# Mutating an antibody Fv against a helix-turn-helix regulator

The target is a helix-turn-helix transcriptional regulator from Enterobacterales: MNTISERLKQKRMELNLTQAQLAEKAGMKQQSIQQIEAGSTQRPRFLFELAAALQCDPLWLLYGKKRGSRAA

The starting Fv, numbered sequentially along each chain: VH: QVQLVQSGAEVKKPGASVKVSCKASGYDFTDGSIHWVRQAPGQGLEWMGRIMPGDGTTKYAPRLQDRVTMTRDTSTSTVYMELSSLRSEDTAVYYCAREFGRGPDYWGQGTTVTVSS VL: DVVMTQSPLSLPVTLGQPASISCKSSQSFNPNYAIYFINWFQQRPGQSPRRLIYWASNRDSGVPDRFSGSGSGTDFTLKISRVEAEDVGVYYCMQSFDQPTTFGQGTRLEIK

This is the structural model for those sequences.
Amino acid sequence: MNTISERLKQKRMELNLTQAQLAEKAGMKQQSIQQIEAGSTQRPRFLFELAAALQCDPLWLLYGKKRGSRAA
Amino acid sequence: QVQLVQSGAEVKKPGASVKVSCKASGYDFTDGSIHWVRQAPGQGLEWMGRIMPGDGTTKYAPRLQDRVTMTRDTSTSTVYMELSSLRSEDTAVYYCAREFGRGPDYWGQGTTVTVSS
Amino acid sequence: DVVMTQSPLSLPVTLGQPASISCKSSQSFNPNYAIYFINWFQQRPGQSPRRLIYWASNRDSGVPDRFSGSGSGTDFTLKISRVEAEDVGVYYCMQSFDQPTTFGQGTRLEIK
């Protein structure tokens, strides 16, 4: 099963961003990006900013697949 | 309450340097970035650069990169902007501003730097 | 450098009437999955800038709902549905997609 670590790294590499560059765009510490990619952190504090920097859906980033319906 | 408090006004002669401080409180200082933006009298906003307080990395506007240096002190939650070889054109209000990925949200009160002979 | 061009530079408005400020970029930002890294700021006389809009269209907390942002590609707009006296000031757009970060020239809004 695909993990948040794998989804984050895939999107970051698709955008040709280093962990430091992604952290800057999301307003996060580089260490926080590193911890997510290493599997140490499963729920990032800046989820919406991270998803915006990666140009992806925040719920897809967090869970990979839809978890049921959402109210907008 | 997020606050950015800047050092007081400065009067300098051409050729001198100025170092403006910006003390952050009310959030984890090592998150996000701090930008420096200046505004000459009657003019618009000019981005000078930014520092990432978490690791100290910087980026500067190309027009200023030879004269500007940004540093931080994590023990005091303070960033510094130093501009060297001052000219009269550097007379401006200097702002620090915090950014968390959505553009600068909290701004300091501004520091007036006057460069005159 | 991405140049952000605002129009008009001076905007006299009658109280209670709408206002619209244009900001055009010299480069097209990617339209796919577009989070546009465009901010709008208000600077009241003698004050620091205040963020109104982030990601082109998201109103910041505490900003009245008469303010709205829109746009894509190269063209971005700030609208005020009914201008109030406290809206006097200078408005700036800003892009942070490409470095260096750049601001528009500012639009001075005045009550006529």

All structures and binding outcomes here are computational estimates, and none has been measured.

## 1. Heavy-chain D28 and light-chain I35

Together, heavy-chain D to T at position 28 and light-chain I to T at position 35 are predicted to make the binder inferior to the starting design. D28 forms a salt bridge with target K29, while I35 rests against target A52 and makes a backbone hydrogen bond to Q55. Threonine lacks aspartate's charge and some of isoleucine's hydrophobic surface. Either loss could matter, but the mutant cannot be placed reliably on the target.

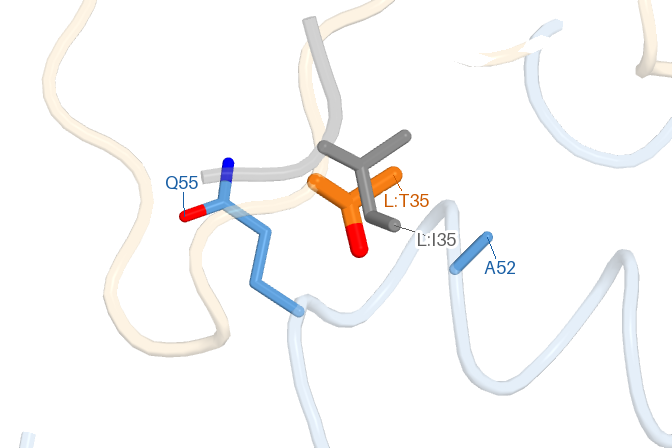
Light-chain I to T at position 35, with the old side chain gray, the new one orange, and target A52 and Q55 blue. These views use one predicted model apiece and draw its polar contacts as dashes; a bond that most other predictions lack is treated as absent in the text.

## 2. Light-chain F97

With light-chain F to T at position 97, predicted association improves. The CDR-L3 phenylalanine only grazes target K25, whereas threonine makes a backbone hydrogen bond to it. A smaller side chain may let the main chain settle closer. This mutant becomes the running best.

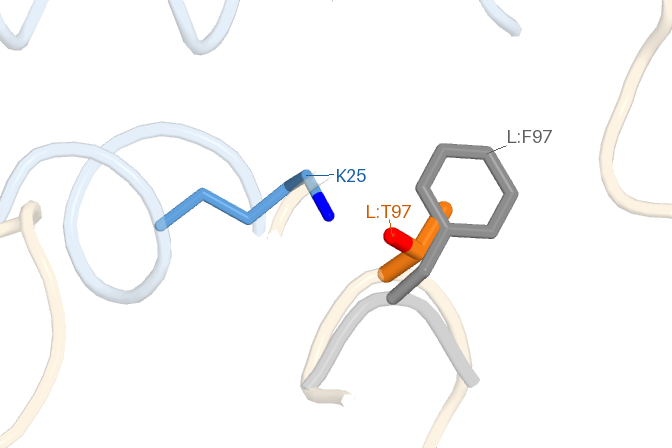
Light-chain F to T at position 97, beside target K25.

## 3. Heavy-chain E99 and light-chain A34

Once heavy-chain E to N at position 99 and light-chain A to I at position 34 are made, the binder is expected to grip more tightly. Neither E99 nor N99 contacts the target consistently here, and light-chain position 34 keeps its backbone hydrogen bond to target Q55. The contacts do not explain the gain, and neither mutation can be credited alone. Both carry forward.

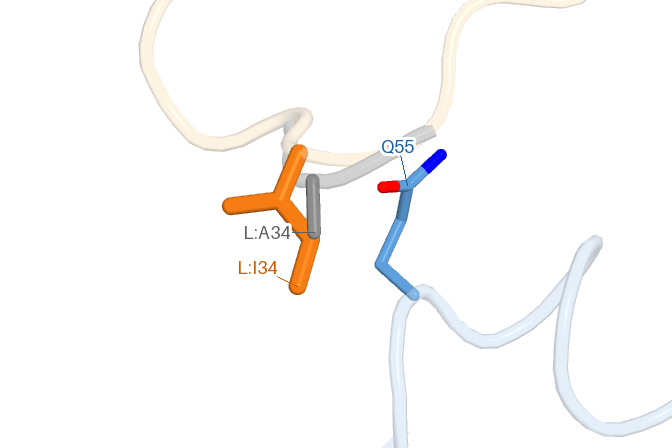
Light-chain A to I at position 34, beside target Q55.

## 4. Heavy-chain M52

Heavy-chain M to H at position 52 loosens the modelled grip. In CDR-H2, flexible methionine lies against target E24, while histidine only skims E24, G27, M28 and K29. Heavy-chain D31 also loses its salt bridge to target K29, and heavy-chain G32 its backbone hydrogen bond to target G27. The rigid ring may fit poorly enough to disturb its neighbours, and M52 stays.

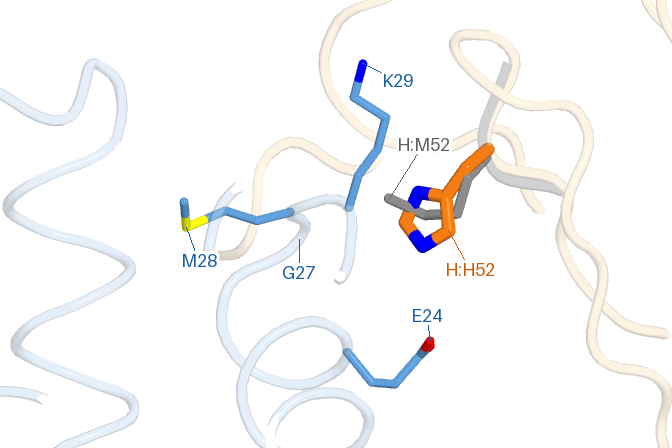
Heavy-chain M to H at position 52, with the old binder overlaid on the new pose near target E24, G27, M28 and K29.

## 5. Heavy-chain G101

Following heavy-chain G to Q at position 101, predicted binding is greatly reduced. This CDR-H3 glycine lightly touches target K25, A26, G27 and E49. Glutamine presses against G27, F46 and E49, but heavy-chain D31 loses its salt bridge to target R45, and heavy-chain G32 its bond to G27. The added packing apparently cannot repay those losses, so glycine remains.

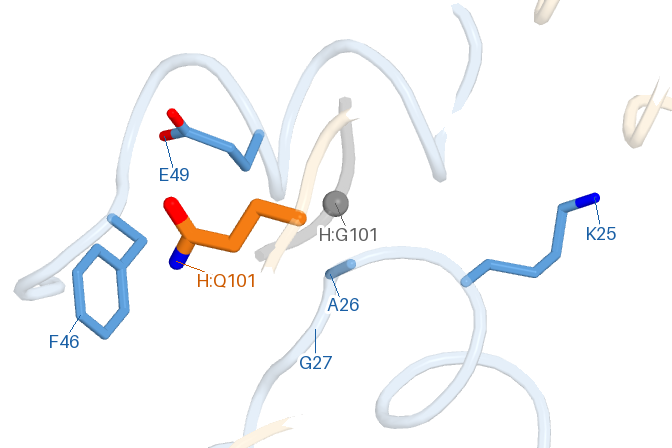
Heavy-chain G to Q at position 101, near target G27, F46 and E49.

## 6. Heavy-chain R102

Heavy-chain R to G at position 102 is predicted to make the binder far inferior to the running best. The CDR-H3 arginine both lies against target E49 and pairs with its negative charge. Removing the side chain probably forfeits an anchor, although the mutant's pose is too uncertain to show this.

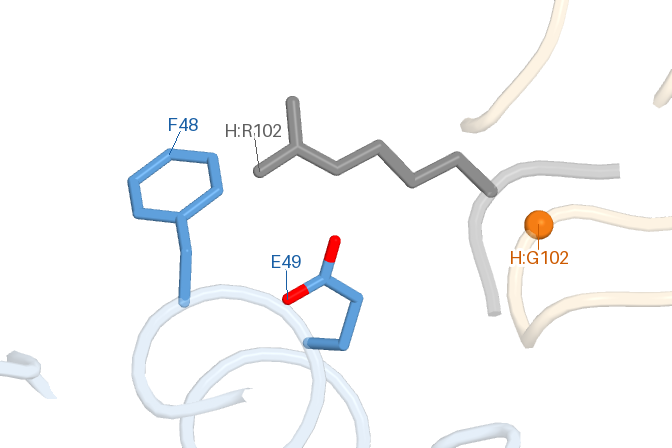
Heavy-chain R to G at position 102, near target F48 and E49.

## 7. Light-chain F37

With light-chain F to W at position 37, computed association deteriorates. Either ring at this CDR-L1 position sits against target A52 and A53, so the contacts offer no clear explanation. Tryptophan may simply be too bulky, and F37 is retained.

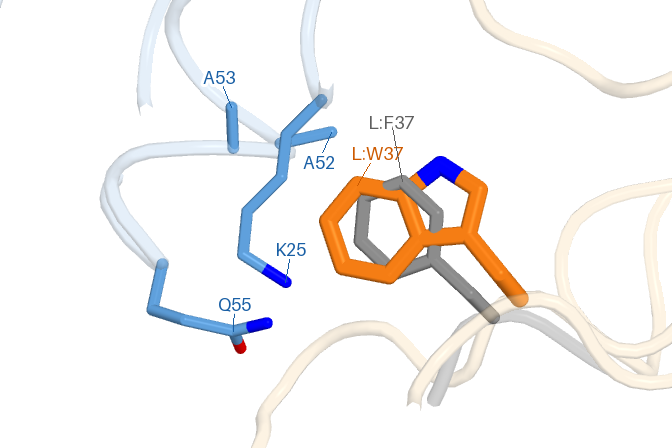
Light-chain F to W at position 37, near target K25, A52, A53 and Q55.

## 8. Light-chain T97

Once light-chain T to N at position 97 is made, the binder is expected to grip about as tightly as the running best. The backbone hydrogen bond to target K25 survives, suggesting that either small polar residue serves. Heavy-chain M52 shifts from target E24 to M28, heavy-chain R50 stops packing against E24, and heavy-chain D31 loses its bridge to K29, all without evident net cost. T97 stays.

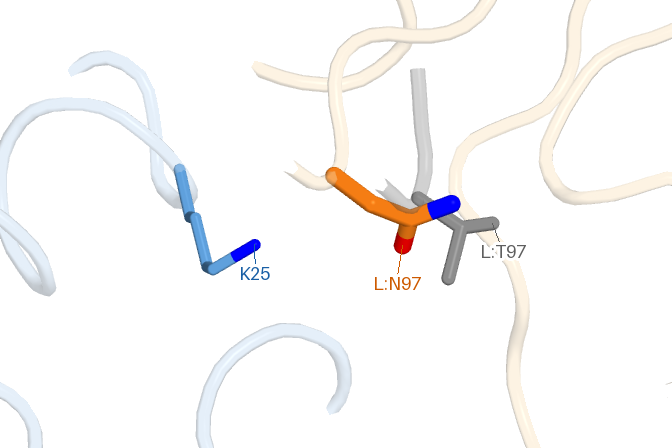
Light-chain T to N at position 97, beside target K25.

## 9. Heavy-chain R102

Heavy-chain R to N at position 102 greatly loosens the predicted grip. Short, neutral asparagine scarcely reaches target E49, giving up arginine's packing and salt bridge. Taken with the glycine mutant, this suggests that the position needs length, positive charge or both.

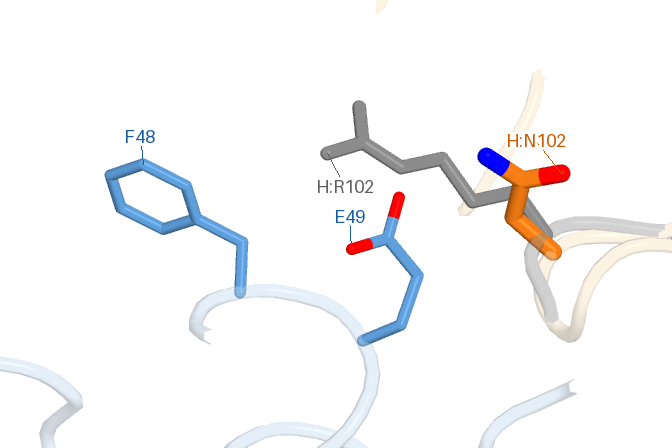
Heavy-chain R to N at position 102, near target F48 and E49.

## 10. Heavy-chain G32

Following heavy-chain G to S at position 32, modelled binding falls sharply. The CDR-H1 glycine bonds backbone to backbone with target G27, whereas serine merely brushes it. Neighbouring heavy-chain D31 also loses its bridge to target K29. Such a close approach of two main chains may leave no room for even a small side chain.

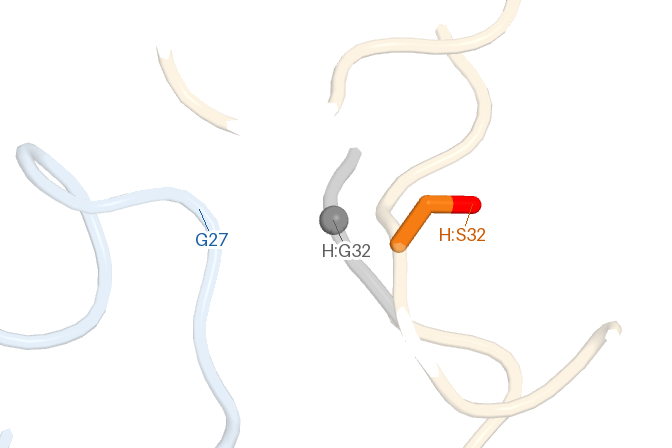
Heavy-chain G to S at position 32, beside target G27.

## 11. Light-chain F37

Light-chain F to L at position 37 is predicted to leave the binder far inferior to the running best. Leucine gives up the packing against target A52 and A53 and only grazes K25. Heavy-chain M52 gains contact with target M28, but heavy-chain D31, G32 and R50 lose their K29 bridge, G27 bond and E24 packing, respectively. With tryptophan also disfavoured, phenylalanine's size and flat shape seem to matter beyond hydrophobicity.

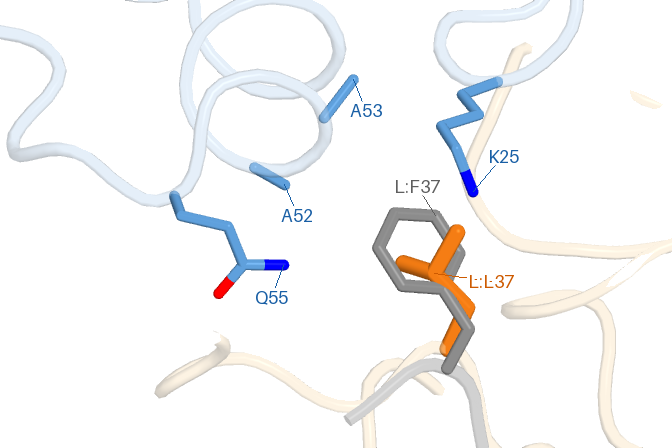
Light-chain F to L at position 37, near target K25, A52, A53 and Q55.

## 12. Light-chain I35

With light-chain I to G at position 35, predicted association deteriorates severely. Isoleucine engages target A52 and Q55, while glycine holds no lasting contact. Nearby, light-chain I34 loses its bond to Q55, and light-chain F37 leaves target A53. Light-chain Y33 moves from Q55 to target C56 and D57 as light-chain N32 takes its place. The branched side chain probably helps hold CDR-L1 in position.

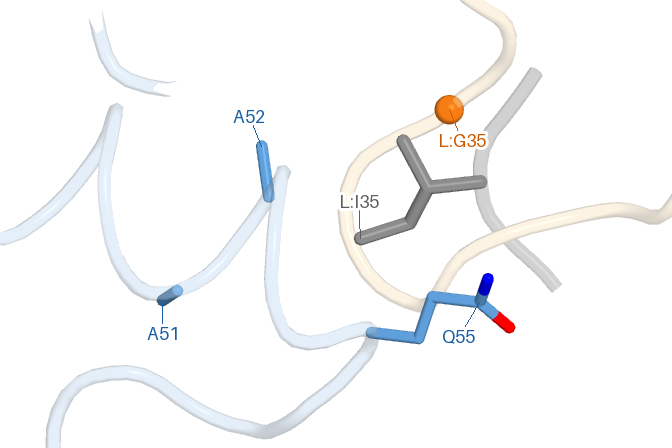
Light-chain I to G at position 35, near target A51, A52 and Q55.

## 13. Heavy-chain G101

Once heavy-chain G to R at position 101 is made, the binder is expected to grip far more loosely. Unlike glycine, arginine packs against target G27, F46 and E49 and hydrogen-bonds to the G27 backbone. Light-chain F37 also gains contact with target K25. However, heavy-chain G32 loses its G27 bond, D31 its K29 bridge and R50 its E24 packing. In this setting, the losses appear to outweigh the gains, and glycine stays.

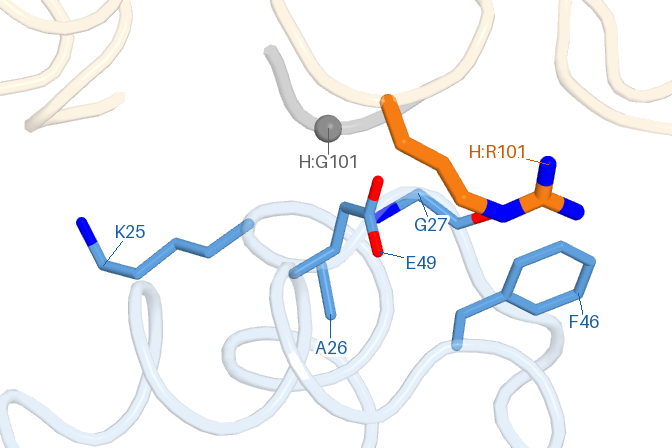
Heavy-chain G to R at position 101, near target G27, F46 and E49.

## 14. Heavy-chain G32 and light-chain Y33

The binder is altered by heavy-chain G to S at position 32 and light-chain Y to F at position 33. Its predicted grip is thereby much loosened. Phenylalanine preserves tyrosine's packing against target Q55, but serine again loses the bond to target G27. Heavy-chain D31 also loses its K29 bridge, and heavy-chain R50 and M52 their E24 packing. Serine alone is similarly damaging and could account for the result. Neither mutation is kept.

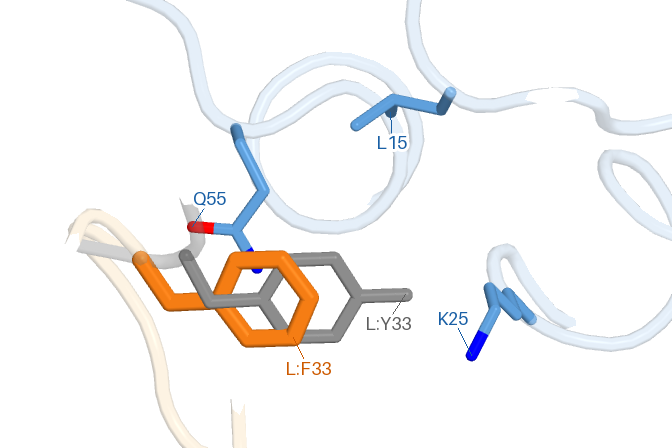
Light-chain Y to F at position 33, near target L15, K25 and Q55.

## 15. Heavy-chain R50

Following heavy-chain R to Y at position 50, predicted binding is enhanced. The CDR-H2 tyrosine gives up arginine's salt bridge to target E24 but still lies against that residue. Heavy-chain S33 and H35 now hydrogen-bond to E24, with S33 adding packing. This network seems to suit the glutamate better than the single charge pair does, and the mutant becomes the running best.

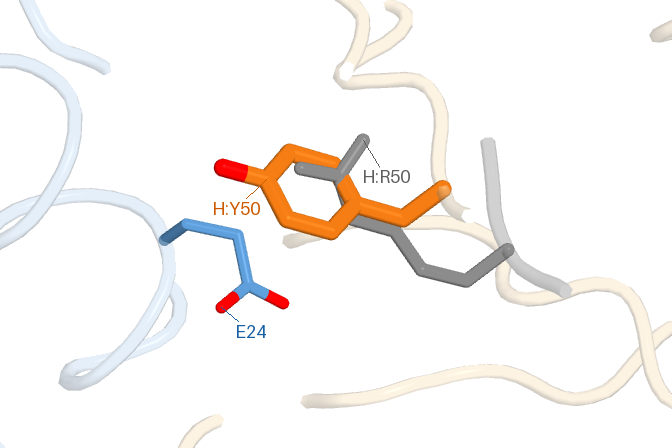
Heavy-chain R to Y at position 50, beside target E24.

## 16. Heavy-chain G101

Heavy-chain G to R at position 101, now alongside heavy-chain Y50, is predicted to leave the binder on par with the running best. Heavy-chain G32 again loses its bond to target G27, but R101 makes its own backbone-to-backbone bond there, packs against F46 and E49, and forms a salt bridge with E49. Heavy-chain M52 gains contact with target A20, while light-chain W55 loses target F48. The new interactions seem to compensate this time, so a mutation's cost can depend on its background. With no net gain, G101 stays.

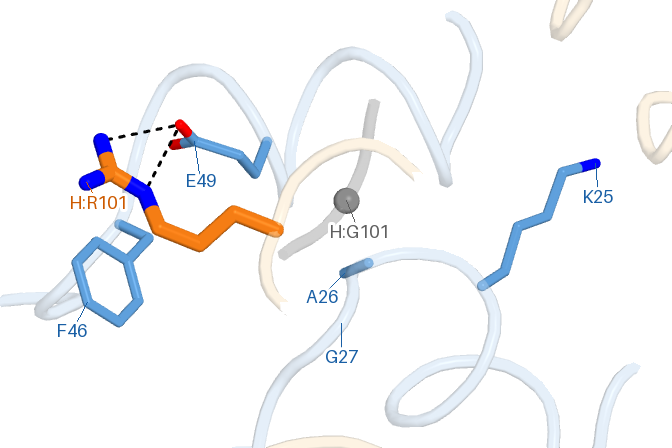
Heavy-chain G to R at position 101, near target K25, A26, G27, F46 and E49.

## The final design and what the target wants

The overall best is mutant 15, carrying heavy-chain Y50 and N99 with light-chain I34 and T97. It is predicted to bind far better than the start, and its interface is modelled with moderate confidence.

Its sequence is: VH: QVQLVQSGAEVKKPGASVKVSCKASGYDFTDGSIHWVRQAPGQGLEWMGYIMPGDGTTKYAPRLQDRVTMTRDTSTSTVYMELSSLRSEDTAVYYCARNFGRGPDYWGQGTTVTVSS VL: DVVMTQSPLSLPVTLGQPASISCKSSQSFNPNYIIYFINWFQQRPGQSPRRLIYWASNRDSGVPDRFSGSGSGTDFTLKISRVEAEDVGVYYCMQSTDQPTTFGQGTRLEIK

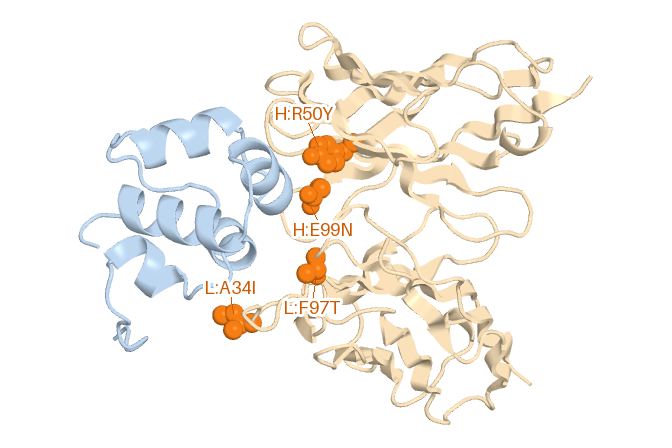
The final complex, with the target pale blue, the binder pale orange, and side chains that differ from the start shown as orange spheres.

On the heavy chain, the predictions favour surrounding target E24 with packing from Y50 and M52 and hydrogen bonds from S33, H35 and N99. They also favour long, positive R102 against target E49 and glycine at position 32 against the G27 backbone. Acidic heavy-chain D31 pairs with target K29 and R45, and aromatic heavy-chain F100 covers target F46, though neither is tested by mutation.

On the light chain, they favour hydrophobic I35 and F37 over the target's A52 and A53 patch, and a small polar residue at position 97 for the backbone bond to target K25. Light-chain Y33 and I34 meet target Q55, while light-chain W55 spans target F48, E49 and A52.

The predictions argue against shortening heavy-chain R102 or light-chain I35, resizing light-chain F37, replacing heavy-chain M52 with histidine, or giving heavy-chain G32 a side chain. Bulk at heavy-chain position 101 at best breaks even, so added contacts need weighing against those they displace.